Researcher: The target is ribonuclease P protein component 1 from a Candidatus Woesearchaeota archaeon.

Target sequence: MVSNKEVLKQELIGLSVKIIEAQNQSLKGLNGKIIDETKHTFVVLVNNNNKTIIKKGCVFQFKIKEKTFNVDGVLLEKRPEERIKIK

Starting nanobody, numbered sequentially along the chain: QVQLVESGGGLVQAGDSLRLSCAASGRTSSIYAMGWFRQALGKEREFVAVIIGSEAETYYTDSVKGRFTISRDNAKNTVYLQMNSLKPEDTAVYYCARALIYTYDELGNVDTYDYWGQGTQVTVSS

A model of the two together, with the target as the first chain:
């Protein structure tokens, strides 16, 4: 079973992602594969087009081992090593 | 960081209504996963209600279904708990909480929530 803490430690490049909430409404429902990541952004492959998505202001849905996690992008704005410092 | 401030508690009689407010402040993302918990004297903090997503999907503990309604005003970054037909058993400190990661099967779990308010007292006399 993947816990909430383990989602943050998970390698995100290669995962399918859905934007289920966004301040920019045009992003809501966007679905693709994460192909790159910076501190503040994902690059998501959507229908053969790369889209750069700012993490802050979105809620990202990941499916990992048949469990669905909804993650506020503000929590993902850190390097992976910083994300594992969760209380 | 996120700061959560509850208000609207007080002393009321059984059968009365109260509306609690939880204002979220600080420069953060939206309030897409916000809930209410309560803690009676000598007891553990327990789940009351949660509102999630832009579609405002809601979930309630069984003892408050039909009496309590959670709602949200995104423009004000505020979540409300409308409490109708109050009973002495509803006496507790009510806390609002915000989750940054959630799964649908863990929304009632205290450990799902990352930020908590300081609480507001609700006392229901018979």
């Amino acid at each position: 079973m993947v816990s909430n803490k383990e989602v943050l430690k998970q390698e995100l490049i290669g995962l399918s992602v859905k934007i289920i909430e966004a301040q920019n409404q045009s992003l809501k429902g966007l679905n693709g594969k994460i192909i790159d990541e910076t501190k503040h952004t994902f690059v998501v492959l959507v229908n053969n087009n790369n889209k750069t998505i700012i993490k802050k202001g979105c809620v990202f849905q990941f499916k990992i081992k048949e469990k669905t996690f909804n993650v506020d992008g503000v929590l993902l704005e850190k390097r992976p090593e910083e994300r594992i410092k969760i209380k | 960081q996120v700061q959560l401030v509850e208000s609207g508690g007080g002393l009321v009689q059984a059968g009365d209504s109260l509306r609690l407010s939880c204002a979220a402040s600080g420069r953060t993302s939206s309030i897409y996963a916000m809930g209410w918990f309560r803690q009676a004297l000598g007891k553990e903090r327990e789940f009351v209600a949660v509102i999630i997503g832009s579609e405002a999907e809601t979930y309630y503990t069984d003892s408050v279904k039909g009496r309590f309604t959670i709602s949200r005003d995104n423009a004000k970054n505020t979540v409300y708990l409308q409490m109708n037909s109050l009973k002495p058993e509803d006496t507790a400190v009510y806390y609002c909480a915000r989750a940054l990661i959630y799964t649908y099967d863990e929304l009632g779990n205290v450990d799902t929530y990352d930020y908590w308010g300081q609480g507001t007292q609700v006392t229901v006399s018979s």

Modeller: Every structure and outcome here is computed, with nothing measured in a lab.

Researcher: The first round changes the nanobody by G53L/Y102H. What happens?

Modeller: Gly53 in CDR2 grazes the target's Glu21, while Tyr102 in CDR3 pairs backbones with target Asn70 and rests against it. The variant comes out far behind in the prediction, with no reliable placement. Either substitution could be responsible.

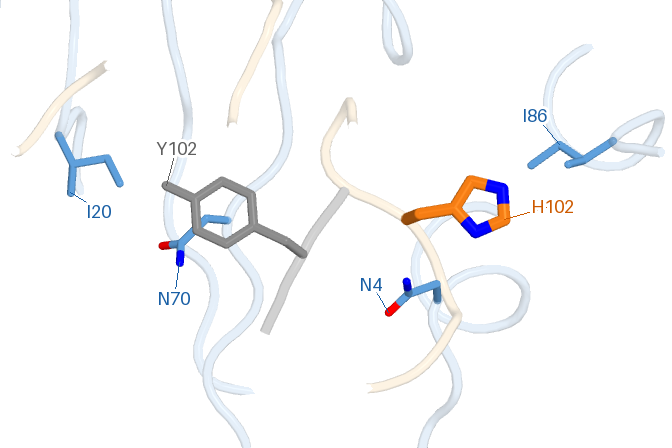
Y102H overlaid on the earlier pose near Ile20 and Asn70, with the old side chain gray, the new orange and target residues blue. Dashes in these pictures mark polar contacts in a single prediction; the text goes by what most predictions agree on, which may be fewer bonds.

Researcher: What about S30Y/D105E?

Modeller: Ser30 in CDR1 brushes target Gln23 and Asp72, and Asp105 in CDR3 has no lasting contact. Predicted affinity is essentially unchanged, so neither is kept. Tyr30 hydrogen-bonds to Gln23 and lies against target Gly57, to no evident benefit, while Glu105 stays unengaged.

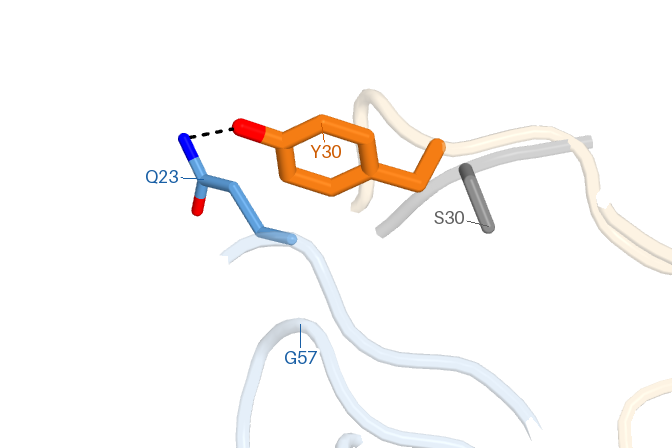
S30Y beside target Gln23 and Gly57.

Researcher: And S30D/Y104F, pairing that serine with another CDR3 position?

Modeller: Tyr104 only skims target Asn70. The variant finishes level in the prediction and is set aside. Asp30 settles against target Gln23 and Phe104 against Asn70. Position 30 seems tolerant of quite different side chains.

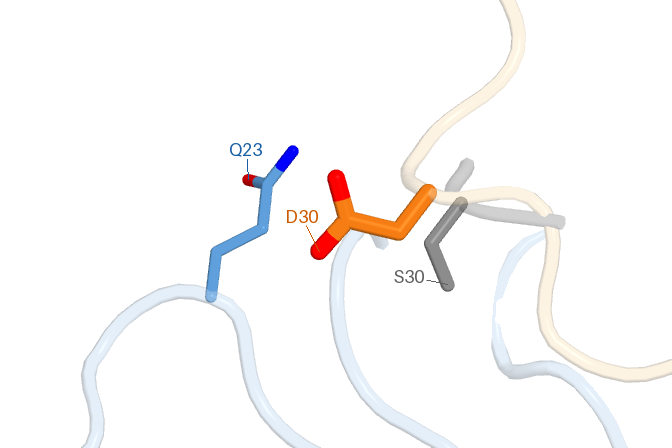
S30D beside target Gln23.

Researcher: How does Y32R/T103V fare?

Modeller: Tyr32 in CDR1 leans on target Glu21 and Val59, and Thr103 in CDR3 on target Lys67 and Phe69. This is a much poorer predicted binder, without a dependable pose. Trading a ring for a charge might hurt, as might losing threonine's hydroxyl, but the two cannot be separated.

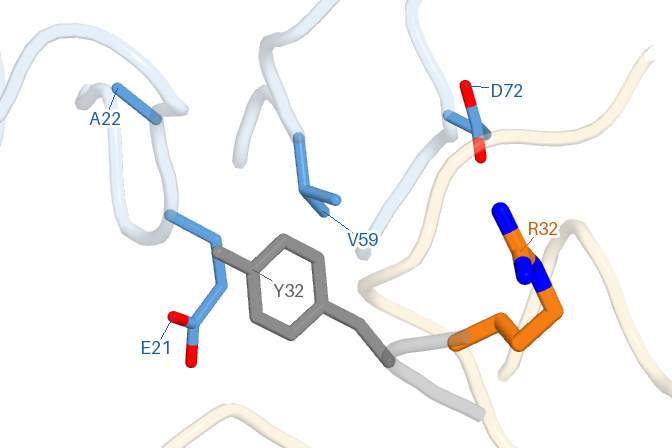
Y32R near target Glu21, Val59 and Asp72.

Researcher: Next is S29A/S54A.

Modeller: Ser29 in CDR1 has no regular partner, whereas Ser54 in CDR2 hydrogen-bonds to target Glu21 and Lys28. The pair underperforms badly in silico, and its placement is uncertain. Alanine has no hydroxyl to offer those charged residues, making position 54 the likelier cause.

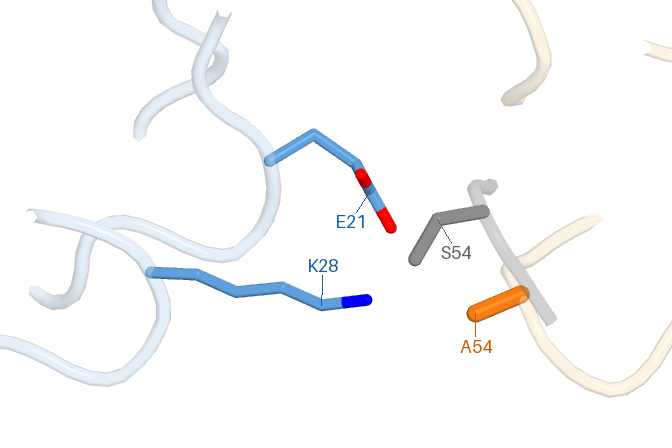
S54A near target Glu21 and Lys28.

Researcher: What does Y102H do alone?

Modeller: It replaces the tyrosine lying on target Asn70. Predicted affinity is lower, and no trustworthy pose emerges. Histidine can form the same backbone bond, so I infer that tyrosine's larger, less polar ring helps hold this stretch in place.

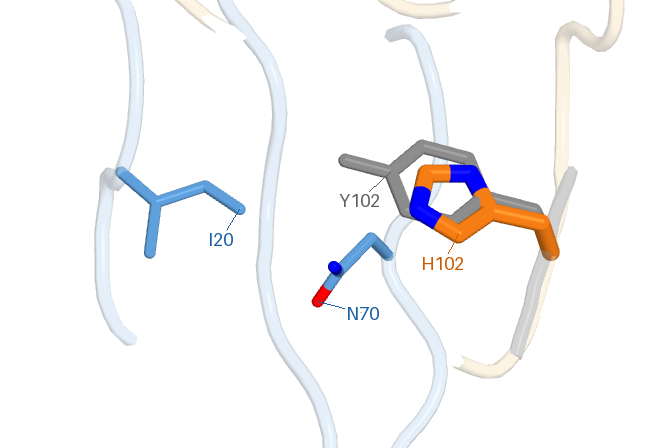
Y102H near target Ile20 and Asn70.

Researcher: And S29F/I101P?

Modeller: Ser29 is unengaged, but Ile101 in CDR3 nestles among target Asn4, Leu8, Val71 and Leu75, a largely hydrophobic patch where helices meet a strand. The variant falls far behind in the prediction and cannot be placed reliably. Proline probably fills that space poorly and constrains the neighbouring backbone, though Phe29 may contribute.

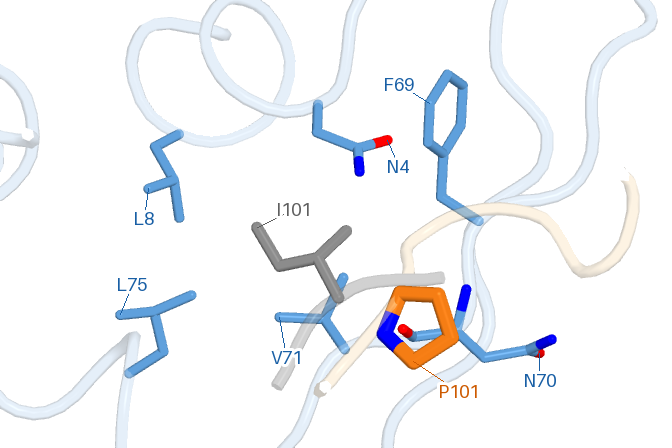
I101P overlaid on the earlier pose near target Asn4, Leu8, Val71 and Leu75.

Researcher: What about L100R?

Modeller: Leu100 in CDR3 pairs backbones with target Asp72 and touches that residue, Val74 and Leu75. Arginine outperforms it in silico, and this becomes the working design. Arg100 keeps the backbone bond and the packing on Asp72 and Leu75, but leaves Val74.

Elsewhere in the nanobody, Tyr32 shifts from target Glu21 and Val59 to Asp72, Ile31 meets Val59, Tyr104 hydrogen-bonds to Asn70, and Arg98 loses its salt bridge to Asp72. A long side chain with a positive tip may suit this spot beside an acid, although Arg100 shows no salt bridge itself.

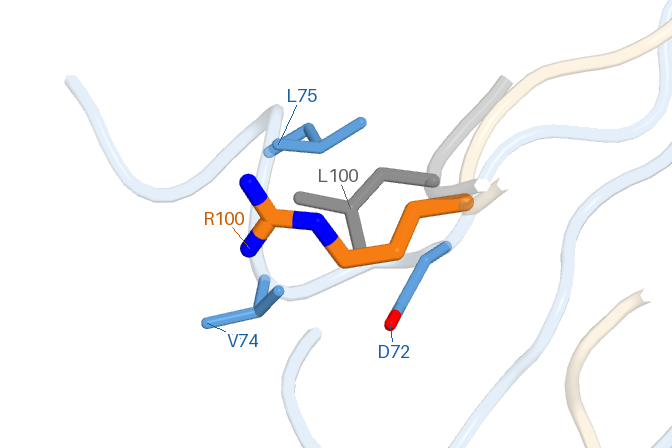
L100R beside target Asp72, Val74 and Leu75.

Researcher: With Arg100 in place, how does Y32D/I101Q do?

Modeller: Tyr32 now touches and hydrogen-bonds to target Asp72, and Ile101 occupies the hydrophobic patch. Predicted affinity drops sharply, with no credible pose. Aspartate could repel Asp72, and glutamine brings a polar amide into greasy surroundings. Either might be enough.

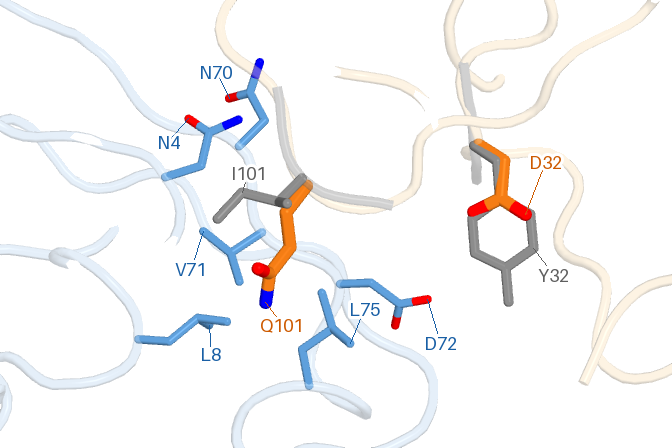
Y32D/I101Q overlaid on the earlier pose near target Leu8, Val71, Asp72 and Leu75.

Researcher: And I101G/T103S?

Modeller: Ile101 sits in that patch, with Thr103 against target Lys67 and Phe69. The variant underperforms heavily in silico and has no settled position. Both substitutions remove carbon that packed on the target, and glycine may also loosen the loop.

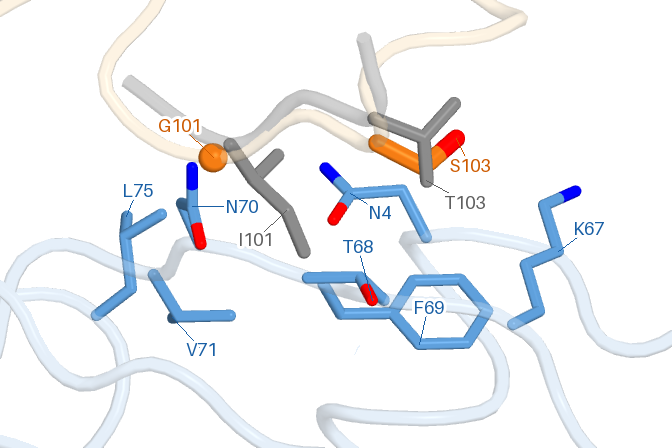
I101G/T103S near target Lys67, Phe69, Val71 and Leu75.

Researcher: What comes of S30Y/Y32N?

Modeller: Ser30 has no stable contact at this point, and Tyr32 lies on target Asp72 with a hydrogen bond. The pair comes out far ahead in the prediction and becomes the working design. Asn32 keeps a hydrogen bond to Asp72 without the ring's packing, while Tyr30 finds no consistent partner. A compact neutral donor may fit better here, but the contacts don't explain so large a gain, and neither substitution is isolated.

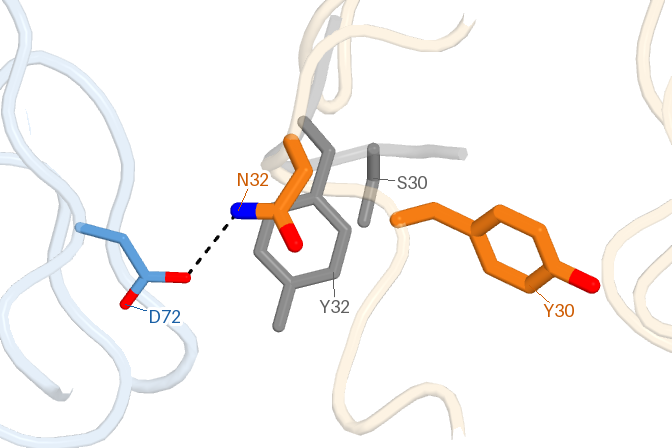
S30Y/Y32N with target Asp72.

Researcher: How about Y102T/Y104N?

Modeller: Both tyrosines rest on target Asn70, with Tyr102 bonding through its backbone and Tyr104 also making a hydrogen bond. The result is a far poorer predicted binder. Thr102 retains the backbone bond but not the packing, Asn104 disengages, and Ile101 loses a contact with target Val7. Backbone pairing apparently needs support from larger side chains.

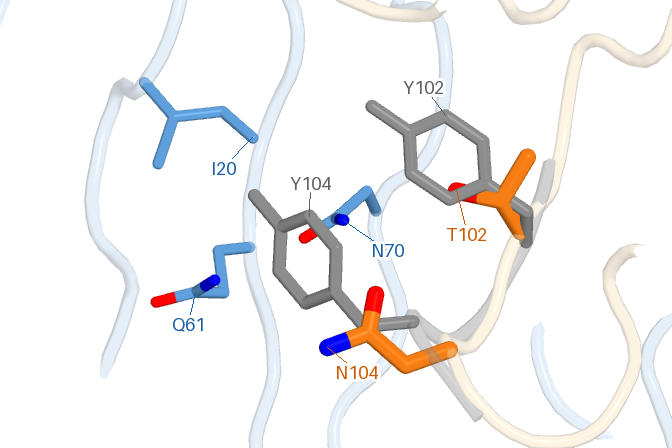
Y102T/Y104N near target Ile20, Gln61 and Asn70.

Researcher: And I101E/Y102L?

Modeller: Ile101 touches target Asn4, Val7, Leu8, Val71 and Leu75, and Tyr102 covers Asn70. Predicted affinity is much lower, and the pose becomes unreliable. Burying a charge in that patch is probably costly, and leucine may be a poor stand-in for the ring.

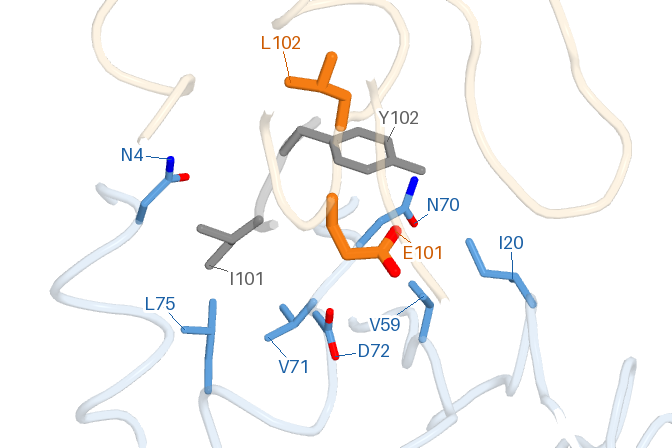
I101E/Y102L overlaid on the earlier pose near target Asn70, Val71 and Leu75.

Researcher: What does S29L/I31L do in CDR1?

Modeller: Ser29 has no steady partner, while Ile31 rests on target Glu21 and Val59. This is a better predicted binder, and both substitutions enter the working design. Leu31 keeps those contacts and adds target Gln23 and Gly57, and the nanobody's Thr28 gains a hydrogen bond to Gln23. Leucine branches farther from the backbone, which may suit this surface. Leu29 stays unengaged, though an indirect effect is possible.

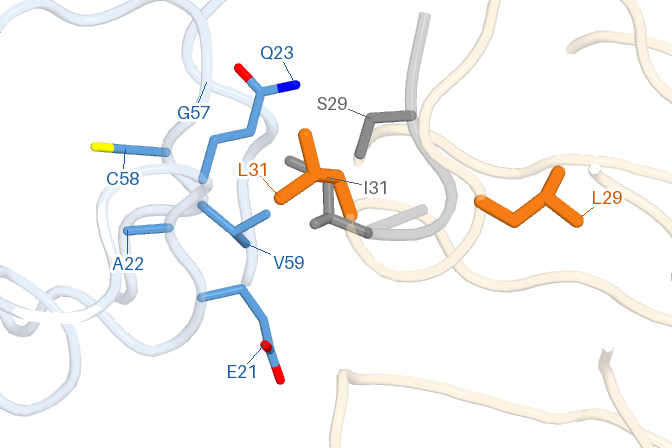
S29L/I31L near target Glu21, Gln23, Gly57 and Val59.

Researcher: Next is N32R/Y104S.

Modeller: Asn32 hydrogen-bonds to target Asp72, and Tyr104 bonds to and covers target Asn70. The variant lands far behind in the prediction. Arg32 forms a salt bridge with Asp72, but Ser104 loses hold of the target, and Thr28 and Leu31 both leave Gln23. Arginine may displace CDR1, the missing ring may matter, or both.

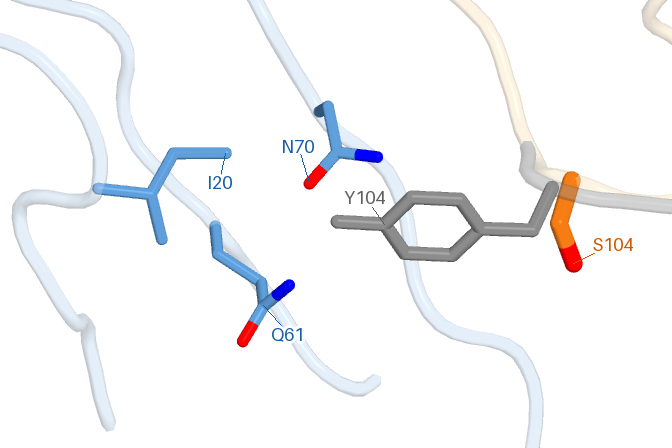
Y104S near target Ile20, Gln61 and Asn70.

Researcher: What if Y30S/L31I restores two starting residues?

Modeller: Tyr30 only grazes target Glu21, Ala22 and Gln23, while Leu31 spans Glu21, Gln23, Gly57 and Val59. The reversal underperforms in silico. Ser30 is unengaged, Ile31 reaches only Glu21 and Val59, and Thr28 loses its bond to Gln23. That supports a role for leucine's reach, although position 30 changes too.

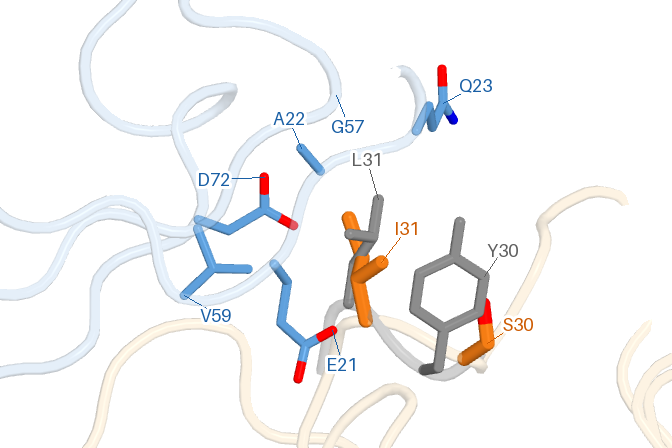
Y30S/L31I near target Glu21, Gln23, Gly57 and Val59.

Researcher: And G53Y/I101E?

Modeller: Gly53 lies just within reach of target Glu21, and Ile101 fills the hydrophobic patch. Predicted affinity falls steeply, with no convincing pose. Glutamate again looks mismatched to the patch, and tyrosine might crowd CDR2.

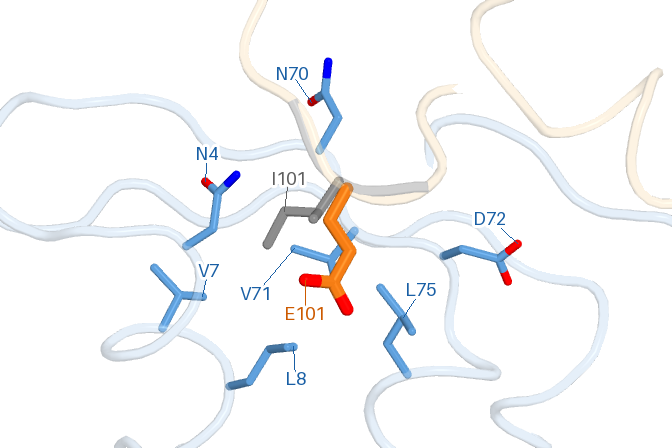
I101E overlaid on the earlier pose near target Val7, Leu8, Val71 and Leu75.

Researcher: How does N32K/R100N fare?

Modeller: Both old residues bond to target Asp72, Arg100 through its backbone while also packing on Asp72 and Leu75. The pair is a much poorer predicted binder. Lys32 makes a salt bridge, and Asn100 keeps the backbone bond and Leu75, but stops packing on Asp72. Leu31 also leaves target Gln23, as it does with Arg32, hinting that long side chains at 32 disturb CDR1. The shorter Asn100 may share the blame.

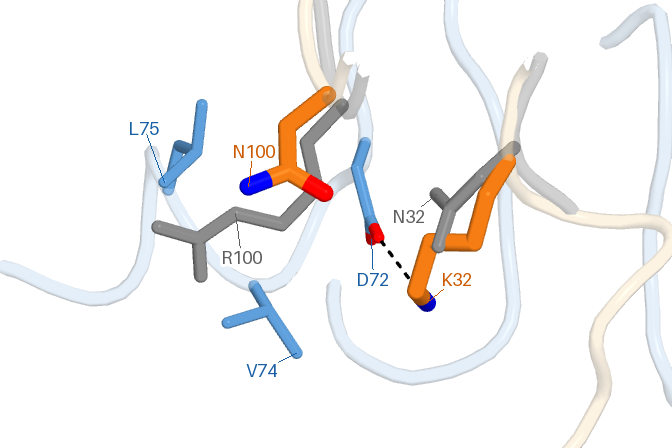
N32K/R100N near target Asp72, Val74 and Leu75.

Researcher: What about I101F?

Modeller: Ile101 contacts target Asn4, Val7, Leu8, Val71 and Leu75. Phenylalanine comes out behind in the prediction. It keeps all those contacts and adds target Phe69, while Leu31 gains target Ala22. The contacts don't explain the loss, though a rigid ring may fit less comfortably than a branched chain.

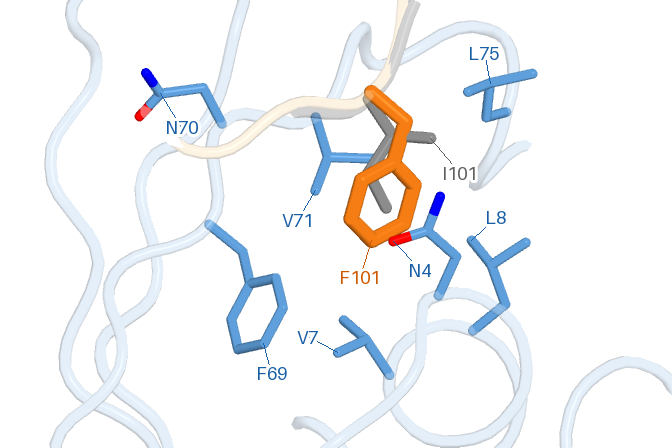
I101F among target Asn4, Val7, Leu8, Phe69, Val71 and Leu75.

Researcher: Which design is best overall?

Modeller: The one carrying S29L/S30Y/I31L/Y32N/L100R, which is far ahead of the start in the prediction and has a confidently modelled interface.

Its sequence is: QVQLVESGGGLVQAGDSLRLSCAASGRTLYLNAMGWFRQALGKEREFVAVIIGSEAETYYTDSVKGRFTISRDNAKNTVYLQMNSLKPEDTAVYYCARARIYTYDELGNVDTYDYWGQGTQVTVSS

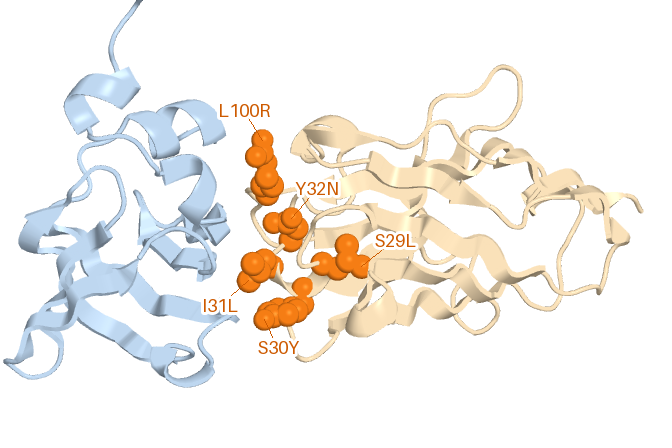
The final complex, with the target pale blue, the nanobody pale orange and side chains differing from the start as orange spheres.

Researcher: So what does this target want from a binder?

Modeller: The predictions favor a CDR3 that pairs backbones with the target strand, through Arg100 to Asp72 and Tyr102 to Asn70. Between them, Ile101 supplies a branched hydrophobic side chain for the patch around target Val7, Leu8, Val71 and Leu75. Rings at 102 and 104 cover Asn70, Thr103 rests on target Lys67 and Phe69, and Glu106 forms a salt bridge with Lys67.

In CDR1, they favor Leu31 reaching across target Glu21, Gln23, Gly57 and Val59, with Thr28 bonding to Gln23 and a small neutral Asn32 bonding to Asp72. In CDR2, Ser54 offers a hydroxyl to target Glu21 and Lys28, and Glu55 a negative charge to Lys28.

The predictions disfavor histidine at 102 and phenylalanine at 101. On evidence from paired substitutions only, they also argue against polar residues, glycine or proline at 101, small side chains at 102 and 104, charges at 32, bulk at 53 and losing the hydroxyl at 54. Extra contacts or a new salt bridge do not by themselves make a better predicted binder.